Tuning a minibinder against Abitram

The target is the protein Abitram from Spirurina, or possibly one domain of it: MMHCSLVDREYKRYILKDNSDLCYLRHASGVVVVTLNKNHEAFEKGVKSVEWQTKNSKGVDRSKNKVRGRSKKGGLILHPDTKLCAIRCIDDSVYTLRAGIRALLIEVNDRLRHTPNLICSSPENRGFIAILMPLSNEKNSALIEL

The starting design is a 70-residue minibinder: MSEEDLTEEEKEFLKFLEKNYKKIVKYAKKLTDDPEEVESKANQFIAIFFFVFLGDPKKAKKLIKKLEKQ

Predicted structure:
């Protein structure tokens, strides 16, 4: 009857103390997967688009902030206030989703561009937002285990 | 086994992982000489590939090919 997913078995769930927009799925390996928190208002409204933040708006010089452990790949470093994306709901309300932690951005879920409703219908499966690797100086993070 | 009713997508990922596990470990060994760190790096890649595969299996296959080139 009750099915335990691989996420239930392999990940622990966290939220930020001051902002519960996102859930952070932490794997024992240190990998973090970001999902929309299931209690977010957007679940009741429905999401019709997800717009990824690419560049220019913050003036952050990514060439100066390259992560040394990832120099071969040239990853993007996120700060807690870095905008990951904006979600637009069916009622046209807009929510800005920010990284919340200092981390290397490994991957974004490009499927949300074409199938945005997945962010609510399958948040811990096909509808994940991004894959992050937290940086070693995350000791000031306000993550609280659920 | 009875509590591990995997979705078809999760079953497909396990086939992908079984097929590519040696490649993932080989790449992890390029990153470090410490056997314990090799295992940790391989587990990181597996966790990353799991979600990349769930989002788009073709993207996961492309990434595996990029690891081989490194």
């Amino acid at each position: 009857m009750m099915h335990c997913s691989l996420v239930d078995r392999e990940y622990k769930r966290y939220i930020l103390k001051d902002n519960s927009d996102l859930c952070y799925l932490r794997h024992a390996s240190g990998v973090v997967v970001v999902t929309l928190n299931k209690n977010h208002e957007a679940f009741e409204k429905g999401v019709k688009s997800v717009e990824w933040q690419t560049k220019n708006s913050k003036g952050v010089d990514r060439s100066k902030n390259k992560v040394r452990g990832r120099s071969k790949k040239g990853g993007l470093i996120l700060h807690p206030d870095t905008k990951l994306c904006a979600i637009r709901c069916i009622d046209d309300s807009v929510y800005t989703l920010r990284a919340g932690i200092r981390a290397l951005l490994i991957e974004v879920n490009d499927r949300l561009r074409h199938t945005p409703n997945l962010i609510c219908s399958s948040p811990e499966n096909r509808g994940f937002i991004a894959i992050l690797m937290p940086l070693s100086n995350e000791k000031n993070s306000a993550l609280i285990e659920l | 086994m009875s509590e591990e009713d995997l979705t078809e997508e999760e079953k497909e990922f396990l086939k992908f992982l079984e097929k590519n596990y040696k490649k993932i470990v080989k790449y992890a060994k390029k990153l470090t000489d410490d056997p314990e760190e090799v295992e940790s790096k391989a587990n990181q890649f597996i966790a990353i590939f799991f979600f990349v595969f769930l989002g788009d299996p073709k993207k996961a296959k492309k990434l595996i090919k990029k690891l081989e080139k490194q």

The site on the target combines a largely hydrophobic patch of strand residues (Val31, Val33, Ile106, Ile131 and Met133) with nearby Leu6, Tyr11 and Phe128. It also includes charged side chains such as Glu107, Arg111 and Arg126. The binder lays its second helix across the patch. All structures and binding effects here come from computer prediction, with none measured in a lab.

The first round puts isoleucine in place of the binder's Gln70, a terminal residue with no steady target contact. Predicted recognition of the target is about equal to that of the starting design, which stays. Ile70 finds no partner either, which probably explains the indifference.

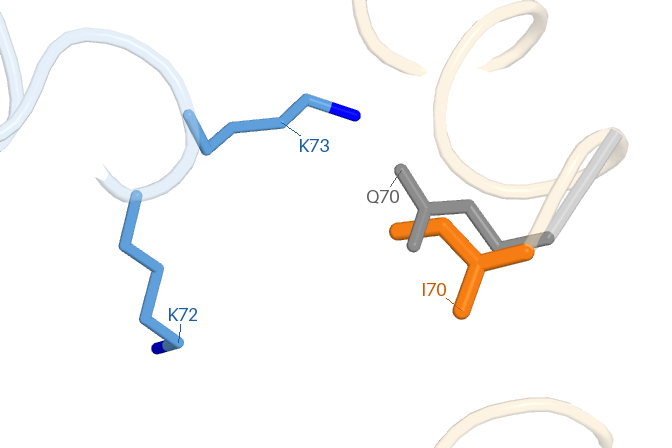
Isoleucine in place of Gln70 near the target's Lys72 and Lys73, with the old side chain gray, the new one orange and target residues blue. The close-ups each come from a single predicted structure, whose polar contacts are dashed; the description keeps to bonds found in a majority of the models.

Next comes aspartate in place of the binder's Glu9, which rests against the target's Arg126 and forms a salt bridge with it. The modelled hold stays about as it was, and the mutation is not kept. Asp9 loses the packing but retains the bridge, so a shorter acid seems sufficient. The binder's Lys59 also gains a hydrogen bond to the backbone of target Val108.

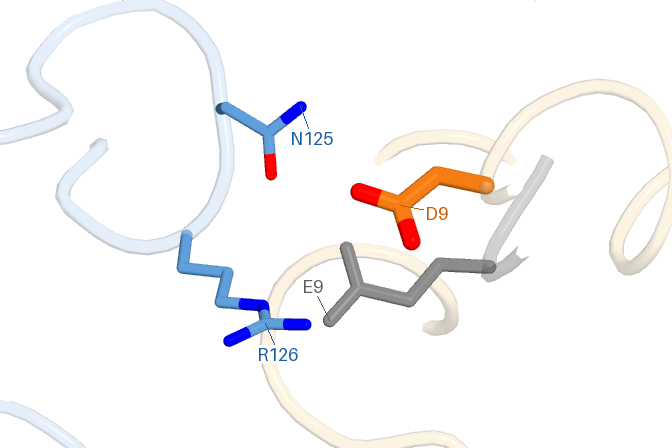
Aspartate in place of Glu9, with the target's Asn125 and Arg126.

Round three tries glycine in place of the binder's Leu54, which lies against the target's Asn125. Binding should weaken sharply, so leucine stays. The variant has no reliable bound position. Glycine removes the side chain and tends to destabilize helices, and either could be responsible.

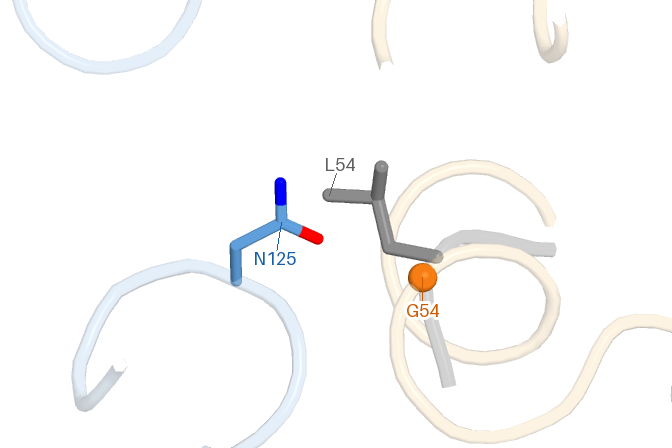
Glycine in place of Leu54, with the target's Asn125.

Round four combines leucine in place of the binder's Glu10, which touches the target's Leu6, with phenylalanine in place of the contact-free Gln70. The prediction is a regression, and both are dropped. Neither new residue holds a steady contact. The binder shifts, separating its Ile48 from target Ile131 and its Phe51 from target Val7. The lost packing may explain the decline, though neither mutation can be singled out.

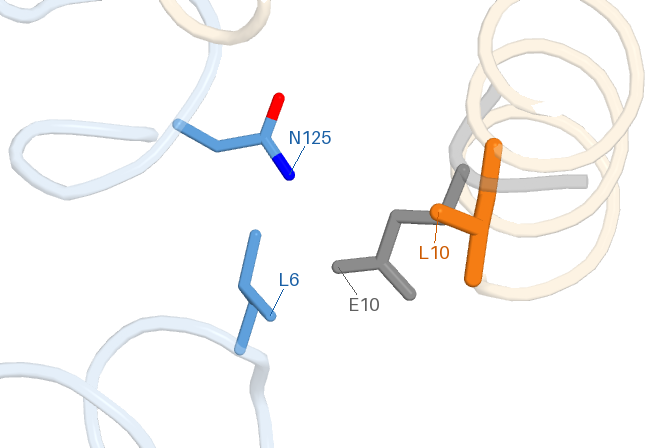
Leucine in place of Glu10, with the target's Leu6 and Asn125.

Round five has alanine in place of the binder's Leu6, which meets the target's own Leu6, and phenylalanine in place of Leu54, the neighbor of target Asn125. Computed affinity declines, so the starting design stands. Phe54 still reaches Asn125, while Ala6 loses its partner. Breaking the leucine pair is a plausible cause, but the larger ring could also contribute.

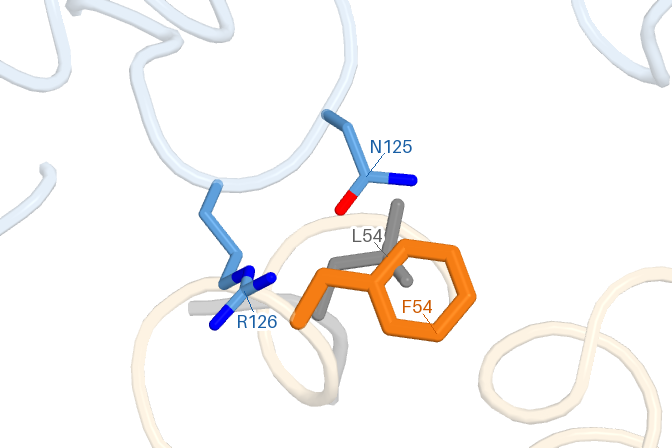
Phenylalanine in place of Leu54, with the target's Asn125 and Arg126.

Round six puts alanine in place of the binder's Gly55, whose backbone hydrogen-bonds to the target's Arg111. This raises predicted affinity, and the variant becomes the best design so far. Ala55 keeps the bond and adds packing against target Phe128, although the binder's Phe51 loses touch with target Val7 and Ile131. The methyl group probably fills a small space, and may also steady the helix.

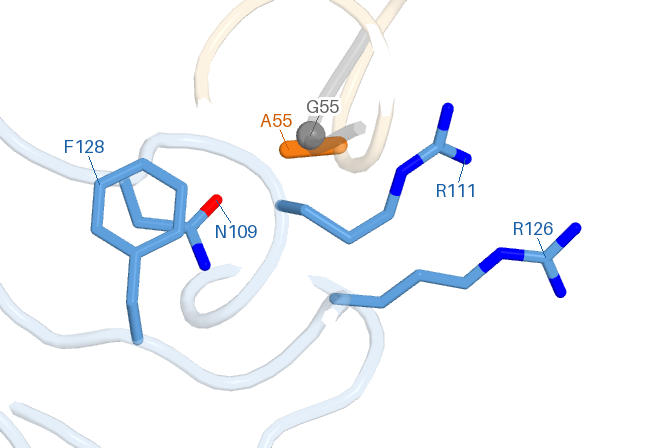
Alanine in place of Gly55, with the target's Asn109, Arg111, Arg126 and Phe128.

Building on Ala55, round seven tries proline in place of the binder's Val52, which only grazes the target's Glu107 and Ile131. Predicted recognition is far poorer, and valine stays. Pro52 meets target Phe128 and Ile131, and the binder's Phe51 gains target Val7 and Glu124, but its Ile48 loses Ile131. Proline cannot donate a backbone hydrogen bond, so strain in the helix likely outweighs the added contacts.

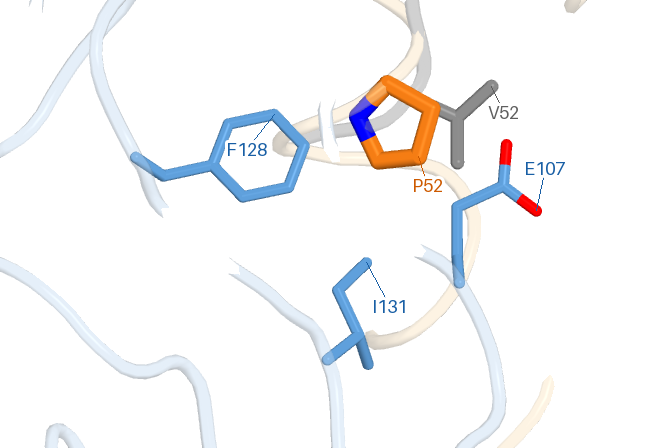
Proline in place of Val52, with the target's Glu107, Phe128 and Ile131.

Round eight places glutamate at the binder's Asp5, a loop residue resting on the target's His3. The computed hold is essentially unchanged, and Asp5 is retained. Glu5 forms a backbone hydrogen bond with His3, while the binder's Glu9 loses its bridge to target Arg126. These changes may offset each other.

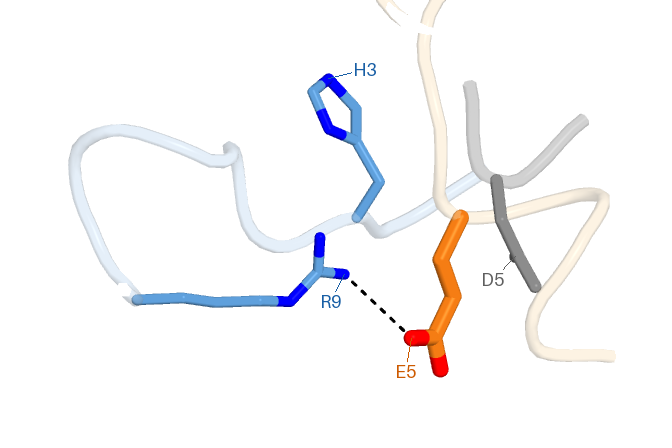
Glutamate in place of Asp5, with the target's His3 and Arg9.

Round nine pairs leucine in place of the binder's Phe51 with histidine in place of its Lys59. The phenylalanine sits against the target's Tyr11, Val33 and Phe128, and the lysine bridges to target Glu107. Binding is expected to weaken greatly, and the pair is discarded. No dependable bound arrangement emerges. Losing a broad ring, a positive charge or both could account for that.

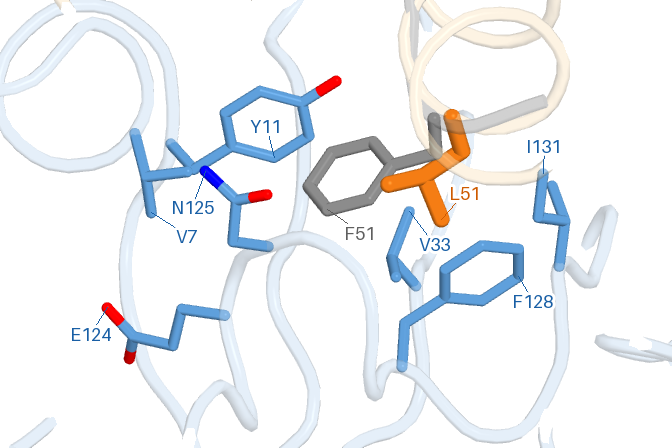
Leucine in place of Phe51, overlaid on the earlier design's pose, with the target's Val7, Tyr11, Val33, Glu124, Asn125, Phe128 and Ile131.

Round ten uses valine in place of the binder's Glu9, the salt-bridge partner of target Arg126. The prediction falls behind the best design so far, so glutamate stays. Val9 merely brushes target Asn125. Since aspartate is tolerated, an acid seems useful here, although the bridge also disappears in round eight without a clear penalty.

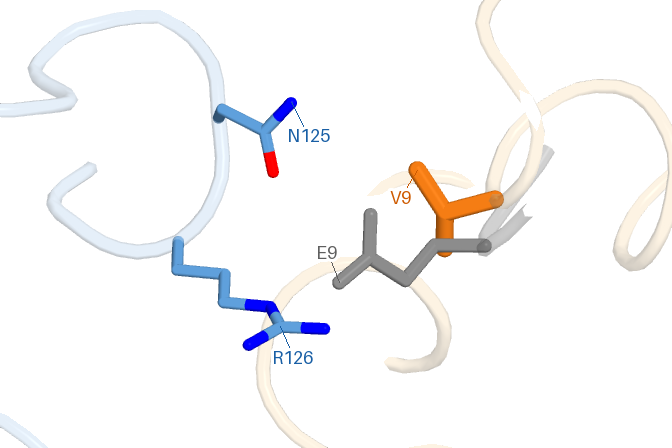
Valine in place of Glu9, with the target's Asn125 and Arg126.

Round eleven puts tyrosine in place of the binder's Gln44, which hydrogen-bonds to the backbone of target Ser29 and nestles against Ser29, Val31 and Met133. Computed affinity drops steeply, and the mutation is rejected. Tyr44 touches target Val31, Ile106 and Met133 but loses Ser29 entirely. A slim polar side chain apparently suits this edge of the patch better than a bulky ring.

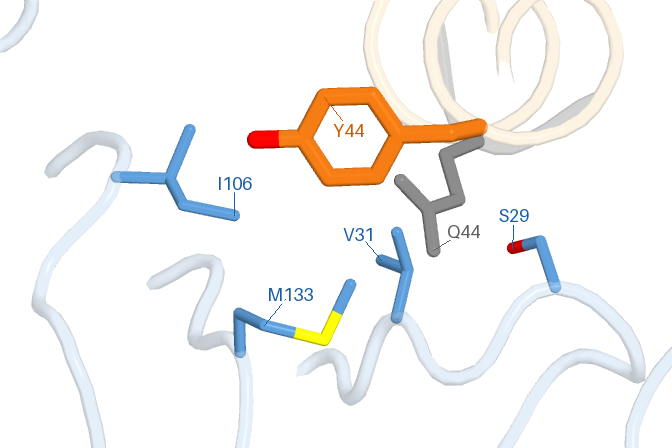
Tyrosine in place of Gln44, with the target's Ser29, Val31, Ile106 and Met133.

Round twelve brings tryptophan in place of the binder's Glu10, beside target Leu6, and tyrosine in place of its Phe51, against target Tyr11, Val33 and Phe128. Together they lower predicted affinity, and neither is kept. Both retain the old partners, and Tyr51 adds target Ile131 and a hydrogen bond to the backbone of Glu124. The contacts do not explain the decline.

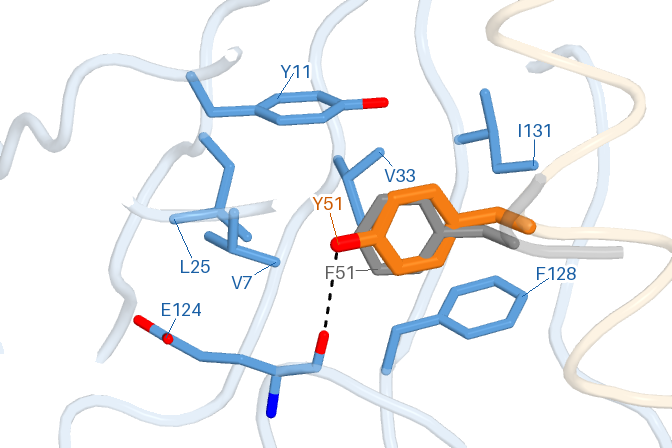
Tyrosine in place of Phe51, with the target's Val7, Tyr11, Leu25, Val33, Glu124, Phe128 and Ile131.

Round thirteen tests glutamine in place of the binder's Glu4 and glutamate in place of its Asp56, loop residues that skim target His3 and Arg111 respectively. Modelled recognition is about level with the best design so far, which remains unchanged. Neither replacement makes a steady contact, suggesting that those light touches contribute little.

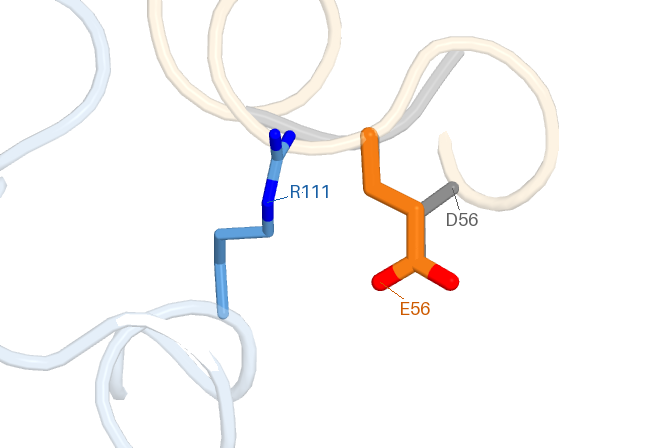
Glutamate in place of Asp56, with the target's Arg111.

Round fourteen has tyrosine in place of the binder's Ile48, which sits on target Val31, Ile106 and Ile131, and methionine in place of Lys59, the partner of target Glu107. The predicted hold is much looser, so both are dropped. Tyr48 trades Val31 for Glu107, Met59 has no steady contact, and the bridge from binder Glu9 to target Arg126 goes too. A poorly fitting ring and the missing charge are both plausible causes.

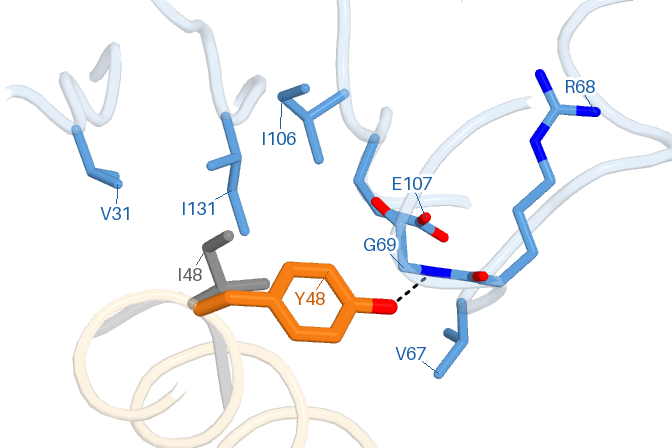
Tyrosine in place of Ile48, with the target's Val31, Val67, Arg68, Gly69, Ile106, Glu107 and Ile131.

Round fifteen combines isoleucine in place of the binder's Lys41, which has no steady target contact, with serine in place of its Asn43, lightly touching target His27 and Ser29. Binding should strengthen, and both join Ala55 in the best design so far. Ile41 just reaches target Arg70, and Ser43 keeps the same faint contacts, which hardly explains the gain. Removing a positive charge near Arg70 might help, but neither mutation is tested alone.

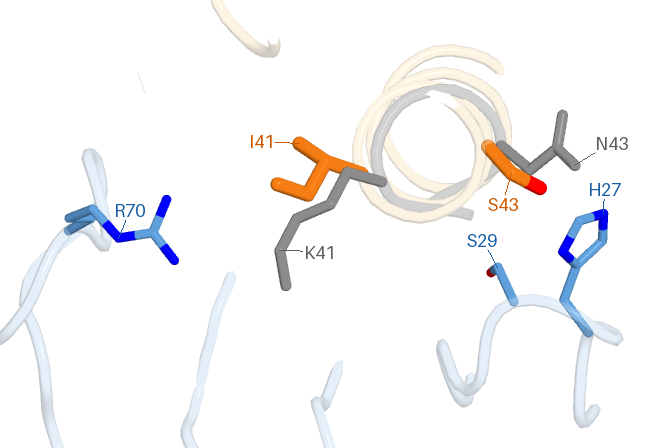
Serine in place of Asn43 and isoleucine in place of Lys41, with the target's His27, Ser29 and Arg70.

Round sixteen tries tyrosine in place of the binder's Leu31 and glutamate in place of its Leu63, neither of which steadily touches the target. The prediction is a large step backward, and the leucines stay. Tyr31 meets target Arg68, the binder's Glu10 gains target Ser5, and Glu63 contacts nothing on the target. The leucines may support the binder's own fold, where a buried charge would be costly.

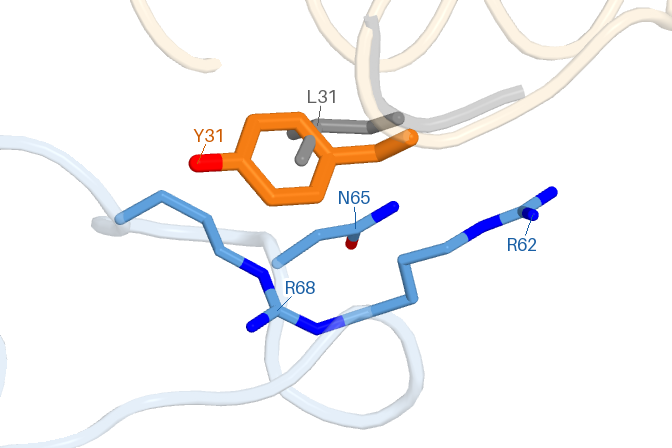
Tyrosine in place of Leu31, with the old binder overlaid on the new pose and the target's Arg62, Asn65 and Arg68.

Round seventeen puts serine in place of the binder's Phe51, against target Tyr11, Val33 and Phe128, and leucine in place of its Ala55, backbone-bonded to target Arg111. Computed affinity falls a long way, and neither is adopted. The variant finds no convincing bound position. Serine probably leaves a hydrophobic gap, while leucine may crowd a space that suits alanine.

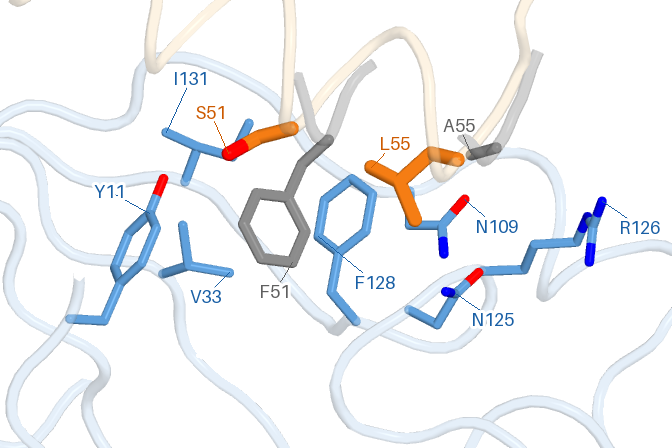
Serine in place of Phe51 and leucine in place of Ala55, overlaid on the earlier design's pose, with the target's Tyr11, Val33, Asn109, Asn125, Arg126, Phe128 and Ile131.

Round eighteen uses proline in place of the binder's Asp5, now only brushing target His3. This lowers predicted affinity, so aspartate stays. Pro5 has no steady contact, and the binder's Met1 parts from target Arg9. Given that glutamate is tolerated, proline may restrict the loop unfavorably or remove a useful charge.

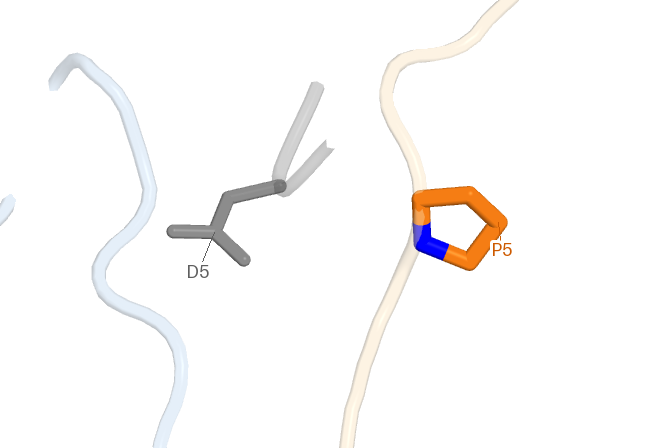
Proline in place of Asp5, with the old binder overlaid on the new pose.

Round nineteen puts histidine in place of the binder's Phe50, which leans on the target's Leu6. Predicted recognition improves, and the mutation is kept. His50 preserves that packing and hydrogen-bonds to target Tyr11, while the binder's Phe51 gains target Val7 and Glu124. Histidine likely works because it offers both a flat ring and a polar partner for tyrosine.

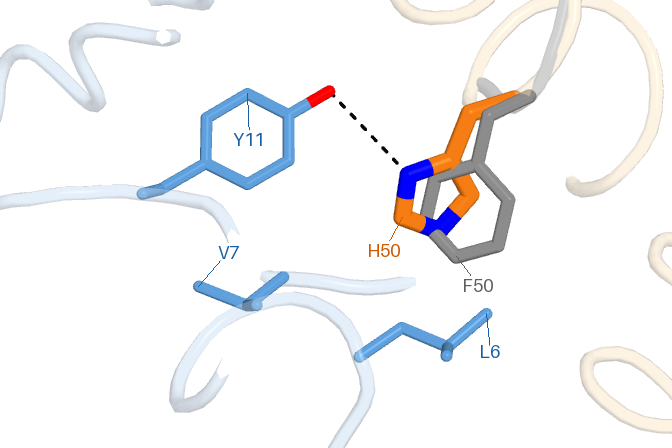
Histidine in place of Phe50, with the target's Leu6, Val7 and Tyr11.

That makes the overall best design, carrying Ile41, Ser43, His50 and Ala55. It has a confidently modelled interface and is predicted to bind far better than the start: MSEEDLTEEEKEFLKFLEKNYKKIVKYAKKLTDDPEEVESIASQFIAIFHFVFLADPKKAKKLIKKLEKQ

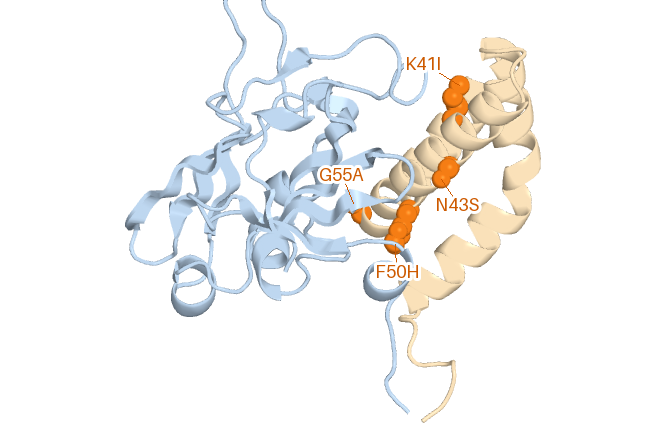
The final complex, with the target pale blue, the binder pale orange and side chains that differ from the start as orange spheres.

The predictions favor an intact second helix with closely fitted hydrophobic side chains: Ala47 against target His27 and Val31, Ile48 on target Val31, Ile106 and Ile131, and Phe51 among target Val7, Tyr11, Val33 and Phe128. Around these, they favor the binder's slim, polar Gln44 by target Ser29, His50 bonding to target Tyr11, Leu54 against target Asn125, and small Ala55 by target Arg111 and Phe128. Ile41 and Ser43 are supported as a pair.

Beyond that helix, the binder's Leu6, Glu10, Phe13 and Leu14 gather around the target's Leu6, and the models favor an acid at binder position 9 and a lysine at 59 facing target Glu107. They argue against proline at 5 or 52, glycine at 54 and tyrosine at 44. Replacing Ile48, Phe51, Lys59 or the leucines at 31 and 63 also looks risky, though that evidence comes only from paired mutations.